Designing a minibinder for an acyl carrier protein

The target is the Act minimal PKS acyl carrier protein from Actinomadura.

Target sequence: MAQERPITLTDLVLVLRDCAGEDEGVDLAGDIADRAFTDLGYDSVAMMEVSARMVERFGLELDEDRLFTLGTPAEMLRCLNQAAAGDGEARR

Starting binder, the first reference: SRPRMVRRILVLLGFYAKFAEKLGIKEAEELRRLIEEFKREPSKEVGKKLIEVINKIMEKIEKSEELSQQEKDMLQEAADHVINAFRSL

Every structure and binding outcome here is predicted by computation, not measured.

Problem: Binder M74, in helix 4, rests against target S44, F68 and T69. What does M74→L do?

Solution: It is predicted to weaken binding. Leucine keeps target S44 and F68 but misses T69, and neighboring contacts shift. The shorter, branched side chain probably covers this patch less well.

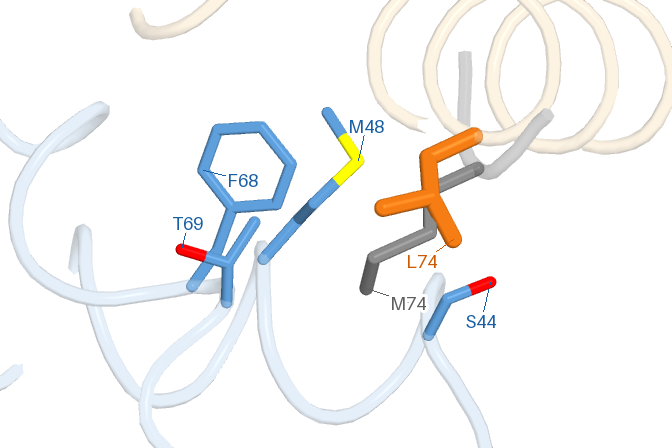
M74→L beside target S44, M48, F68 and T69, with the old side chain gray, the new one orange and target residues blue. In every panel, a dashed line is a polar contact in that particular model; the text follows the consensus of the predictions, so the two can differ.

Problem: Binder R40, in helix 2, has no lasting contact with the target. How does R40→K fare?

Solution: The substitution is predicted to be neutral, and the reference stays. Lysine keeps the charge and also lies off the interface, although binder R4 gains a hydrogen bond to the backbone of target A20.

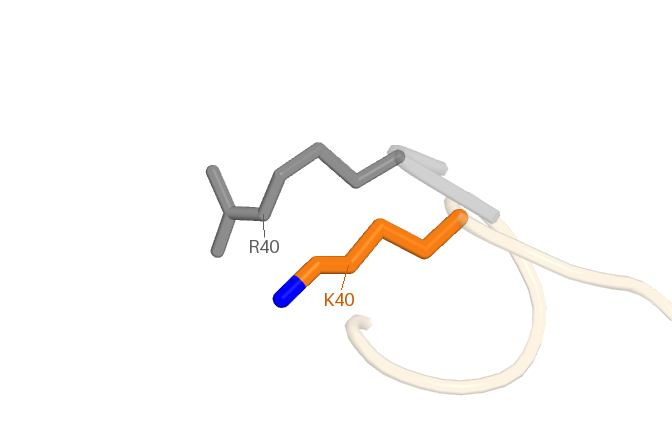
R40→K, with no target residue close enough to draw.

Problem: In helix 4, binder Q70 touches target T69, which M74 also meets along with target S44 and F68. What follows from Q70→I + M74→F?

Solution: This mutant is predicted to destabilize the complex. Both new side chains keep the old partners, so the contacts do not explain the loss.

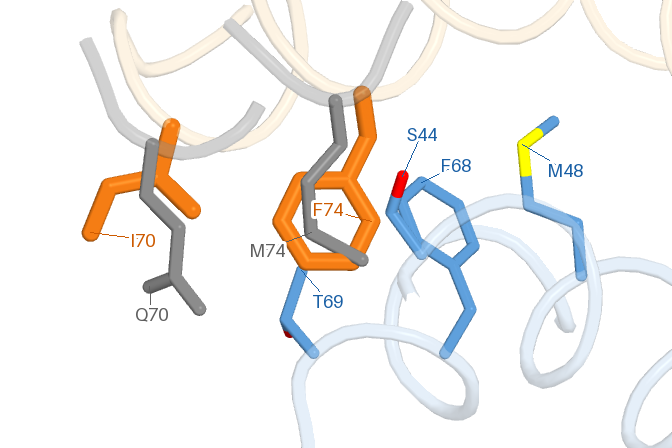
Q70→I + M74→F beside target S44, M48, F68 and T69.

Problem: Binder F15, in helix 1, lies against target M48, E64, D65 and F68, and binder M74 against target S44, F68 and T69. What does F15→I + M74→F do?

Solution: The pair is predicted to be deleterious. I15 meets only target M48 and A52, while F74 meets target M48 and F68, leaving S44 and T69. Reduced coverage may be the cause, but this mutant alone cannot separate the substitutions.

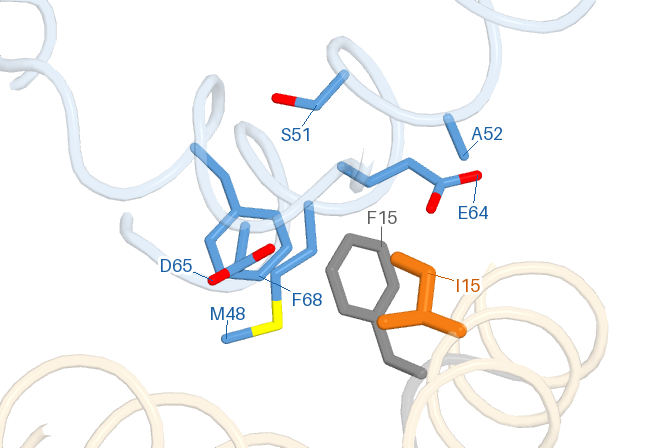
F15→I among target M48, A52, E64, D65 and F68.

Problem: In helix 1, binder R8 touches target V45 and forms a salt bridge with E49, while binder F19 leans on target D65 and F68. How does R8→F + F19→M compare?

Solution: It is predicted to weaken binding greatly, and the binder can no longer be placed reliably. Removing the positive charge facing target E49 is a plausible cause.

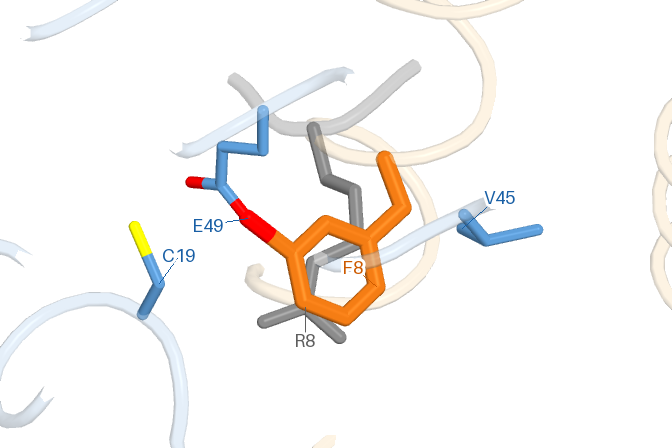
R8→F beside target C19, V45 and E49.

Problem: Binder F15 touches target M48, E64, D65 and F68. What does F15→I do alone?

Solution: Predicted binding is essentially unchanged, and the starting design remains the reference. Isoleucine retains only target M48, so the ring seems dispensable. This suggests that M74→F, alone or in combination, caused the loss in F15→I + M74→F.

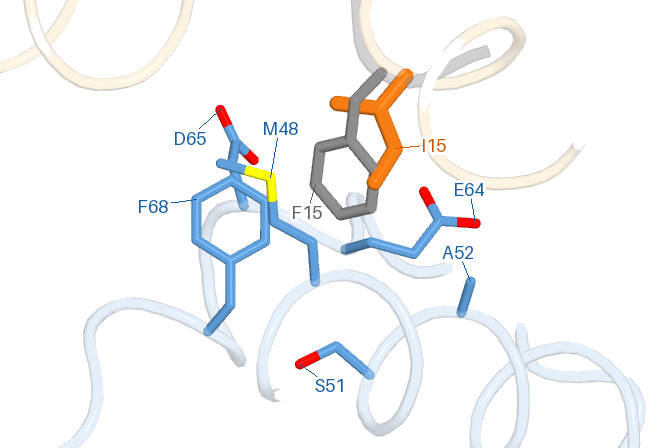
F15→I with target M48, A52, E64, D65 and F68.

Problem: Binder F19 contacts target D65 and F68, and binder K22, also in helix 1, pairs with target D63 and D65. In helix 4, E77 hydrogen-bonds to target S44 near the like-charged D43. What about F19→H + K22→I + E77→Q?

Solution: Together they are predicted to be deleterious. H19 and Q77 hydrogen-bond to target D65 and S44 respectively, but I22 makes no lasting contact. Losing the lysine's salt bridges and the phenylalanine's packing may outweigh any relief of repulsion.

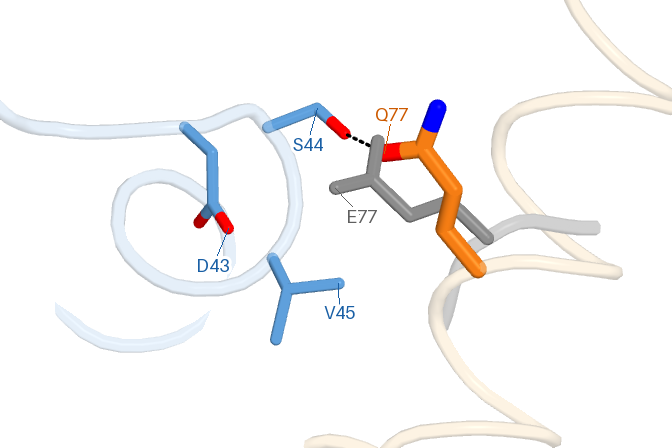
E77→Q beside target D43, S44 and V45.

Problem: Along helix 4, binder M74 meets target S44, F68 and T69, binder E77 hydrogen-bonds to target S44 near D43, and binder H81 touches target V45. What does M74→F + E77→D + H81→Y do?

Solution: This mutant is predicted to stabilize the complex and becomes the reference. F74 adds target M48 to the old contacts, Y81 keeps target V45, and the shorter D77 holds target S44 without crowding D43. Since earlier mutants with F74 fare poorly, reduced repulsion or the tyrosine may make the difference, though neither is isolated.

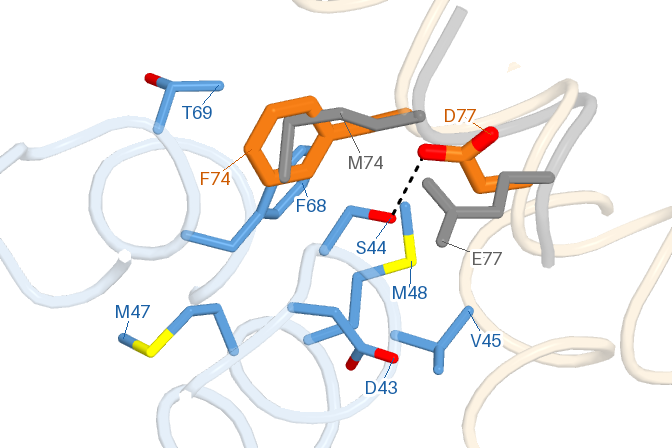
M74→F + E77→D near target D43, S44, M48, F68 and T69.

Problem: Binder R8 pairs with target E49, touches V45 and A46, and hydrogen-bonds to the C19 backbone. Further along helix 1, K18 pairs with target E64, and F19 meets target D65 and F68. How does R8→Y + K18→R + F19→Q fare?

Solution: It is predicted to be strongly deleterious, with no dependable bound arrangement. Position 18 keeps its charge, so the likelier causes are the lost charge at 8 or the lost ring at 19.

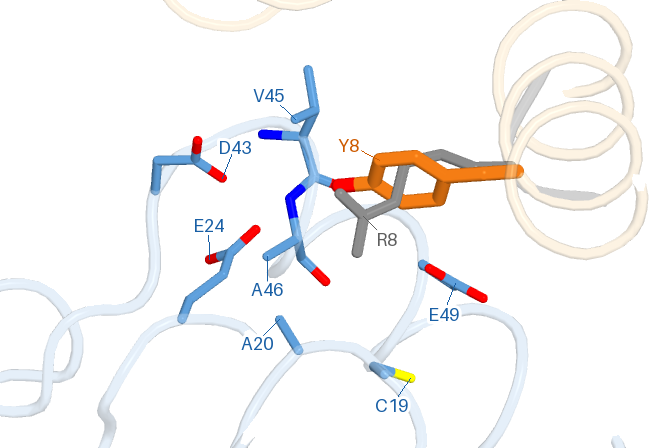
R8→Y, overlaid on the reference's pose, near target C19, V45, A46 and E49.

Problem: Binder R8 engages target C19, V45, A46 and E49, and one turn away, binder V11 grazes target M48, E49 and A52. What results from R8→F + V11→N?

Solution: The pair is predicted to destabilize the complex severely, leaving its geometry uncertain. Again an aromatic ring replaces a cation beside target E49, a likely liability, although the polar asparagine may contribute.

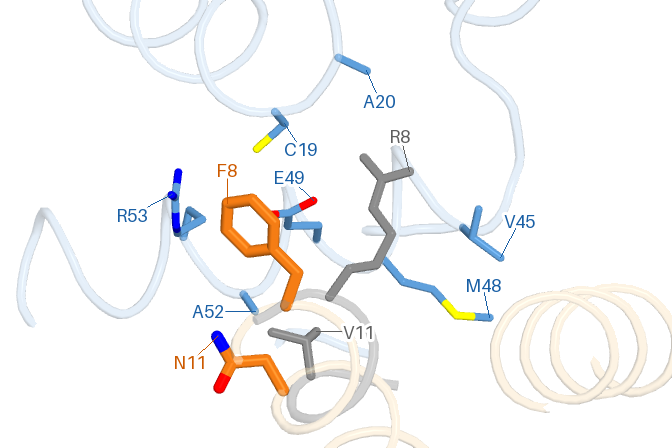
R8→F + V11→N, overlaid on the reference's pose, near target V45, M48, E49 and A52.

Problem: In helix 4, binder E71 just reaches target T69, and binder A78 sits against target M48. What does E71→H + A78→M do?

Solution: It is predicted to weaken binding. H71 gains target D65 and F68, including a hydrogen bond to the D65 backbone, but M78 leaves target M48 and only brushes V45. Binder K22 also loses its salt bridge to target D65. Methionine may be too bulky at 78.

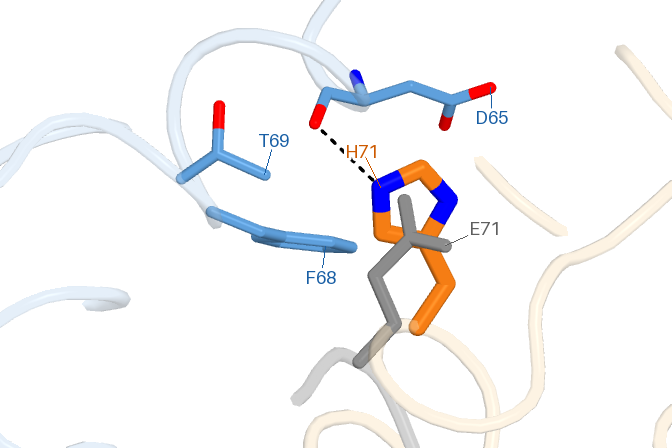
E71→H beside target D65, F68 and T69.

Problem: Binder F74 covers target S44, M48, F68 and T69, and binder Y81 touches target V45. How does F74→Y + Y81→F compare?

Solution: The exchange is predicted to be neutral and is not kept. Y74 loses only target T69, and F81 still meets target V45. The rings probably matter more than their hydroxyl groups.

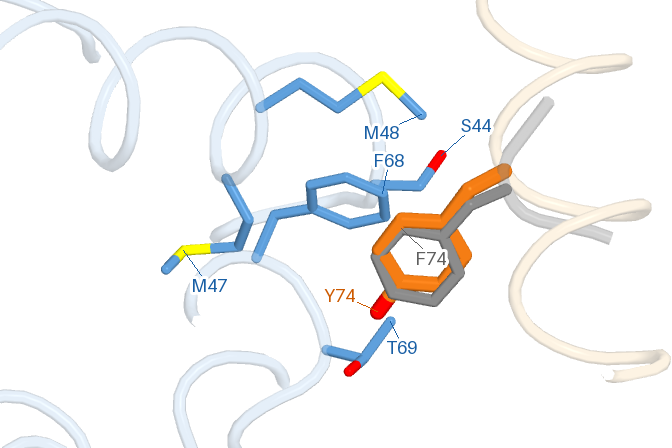
F74→Y beside target S44, M48, F68 and T69.

Problem: Binder A78 and Y81 contact target M48 and V45 respectively. What does A78→Q + Y81→F do?

Solution: This mutant is predicted to weaken binding sharply, and no trustworthy placement emerges. Because the previous mutant tolerates F81, suspicion falls on glutamine, a larger, polar residue in a tight, nonpolar spot.

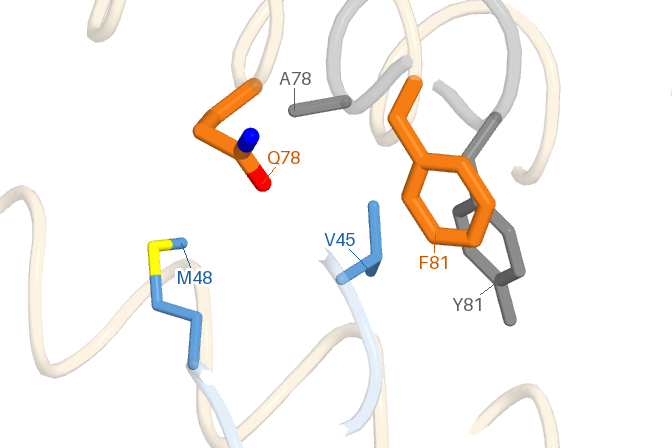
A78→Q + Y81→F beside target V45 and M48.

Problem: Binder F15 lies against target M48, E64, D65 and F68, while binder E71 skims target T69. What follows from F15→I + E71→M?

Solution: The combination is predicted to be beneficial and becomes the reference. I15 keeps target M48, and M71 settles against target D65 and F68. With F15→I predicted neutral in the starting design, the gain plausibly comes from replacing an acid near target D65 with a nonpolar chain, though the substitutions may cooperate.

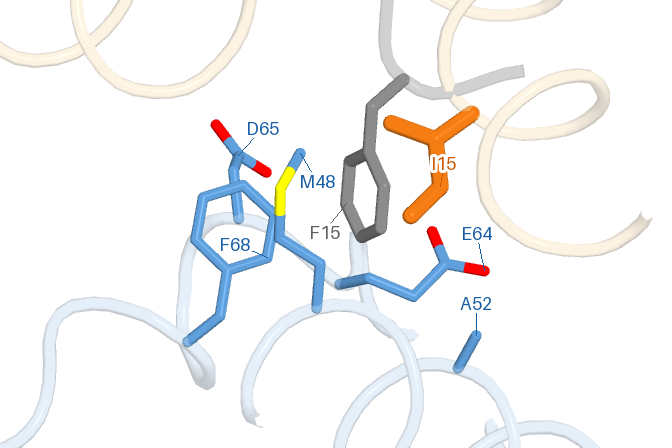
F15→I near target M48, A52, E64, D65 and F68.

Problem: The methyl group of binder A78 rests on target M48. What does A78→G do?

Solution: It is predicted to strengthen binding, and this mutant is the new reference. Glycine only brushes target V45 and M48, but in helix 1, Y16 now reaches target M48 and I15 reaches target A52, while L12 leaves target V45. Although glycine usually costs helix stability, removing the methyl may let the surfaces fit more closely.

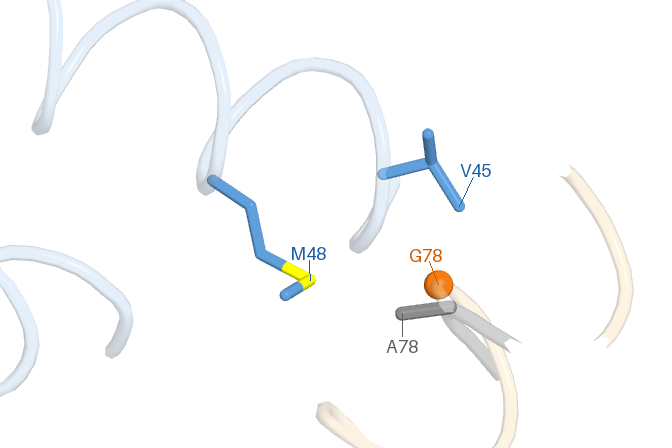
A78→G beside target V45 and M48.

Problem: Binder R8 engages target C19, V45, A46 and E49, binder Y16 touches target M48, and binder F19 touches target D65. How does R8→K + Y16→L + F19→M fare?

Solution: The set is predicted to be neutral, so the reference stands. K8 lies against target V45 and E49 without the salt bridge, L16 makes no lasting contact, and M19 keeps target D65. A flexible cation at 8 may suffice even without arginine's particular bonds.

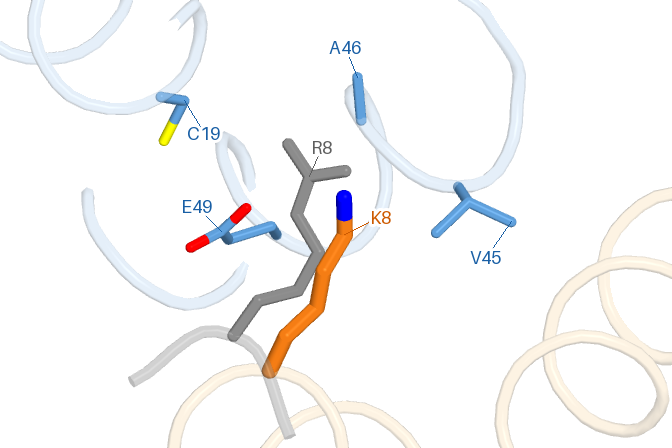
R8→K beside target C19, V45, A46 and E49.

Problem: Binder L75, in helix 4, has only a glancing contact with target M48. What does L75→V do?

Solution: The substitution is predicted to be deleterious. Valine makes the same faint contact, so the interface offers no explanation. Its lower helix propensity or poorer packing within the binder could be responsible.

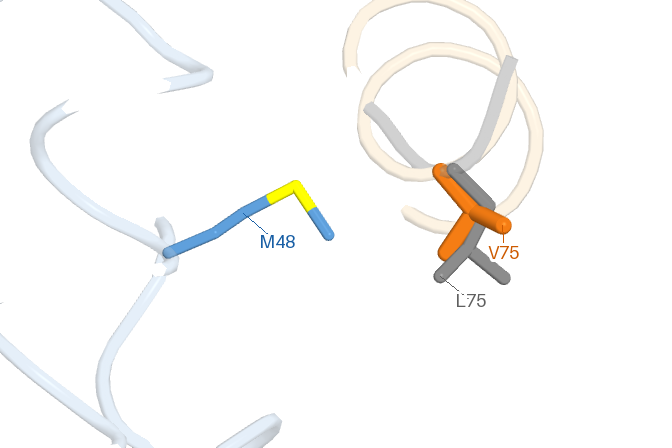
L75→V beside target M48.

Problem: Binder I15 nestles among target M48, A52, E64 and F68, and binder F74 covers target S44, F68 and T69. What results from I15→N + F74→M?

Solution: This mutant is predicted to destabilize the complex greatly. M74 keeps the same partners, but N15 trades its packing for a hydrogen bond to the backbone of target M48, and binder R4, R8 and Y16 lose contacts. A polar amide on this nonpolar patch is the likelier cause.

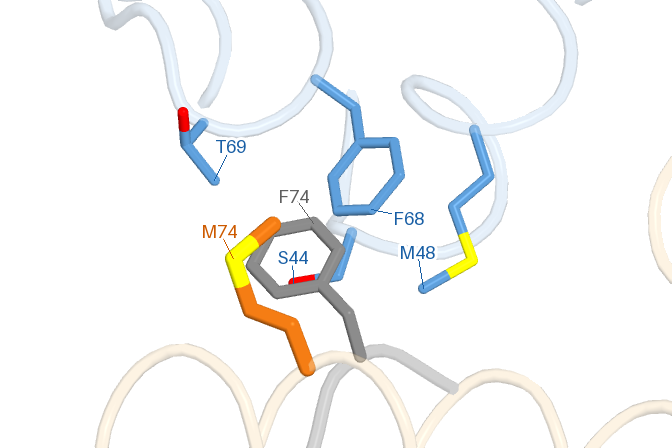
F74→M beside target S44, M48, F68 and T69.

The best design carries F15→I + E71→M + M74→F + E77→D + A78→G + H81→Y and is predicted to bind far more strongly than the start.

Final sequence: SRPRMVRRILVLLGIYAKFAEKLGIKEAEELRRLIEEFKREPSKEVGKKLIEVINKIMEKIEKSEELSQQMKDFLQDGADYVINAFRSL

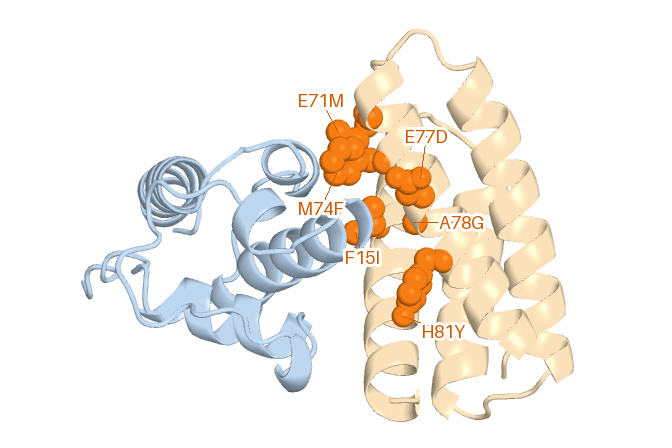
The final complex, with the target pale blue, the binder pale orange and side chains that differ from the start as orange spheres.

The predictions favor a binder whose helices 1 and 4 lay nonpolar side chains around target M48 and F68: isoleucine or phenylalanine at binder position 15, methionine at 71, and leucine rather than valine at 75. An aromatic ring at 74 is favored in company with aspartate at 77, which hydrogen-bonds to target S44, and a ring at 81 over target V45. Binder position 78 does best with very little bulk, glycine ahead of alanine.

Around this center, the predictions favor positive charges facing the target's acids: arginine or lysine at binder position 8 near target E49, with binder K18 and K22 retained opposite target D63, E64 and D65. Judging from mutants with several substitutions, the things to avoid are an aromatic residue at 8, a polar one at 15 or 19, loss of the charge at 22, and a large side chain at 78.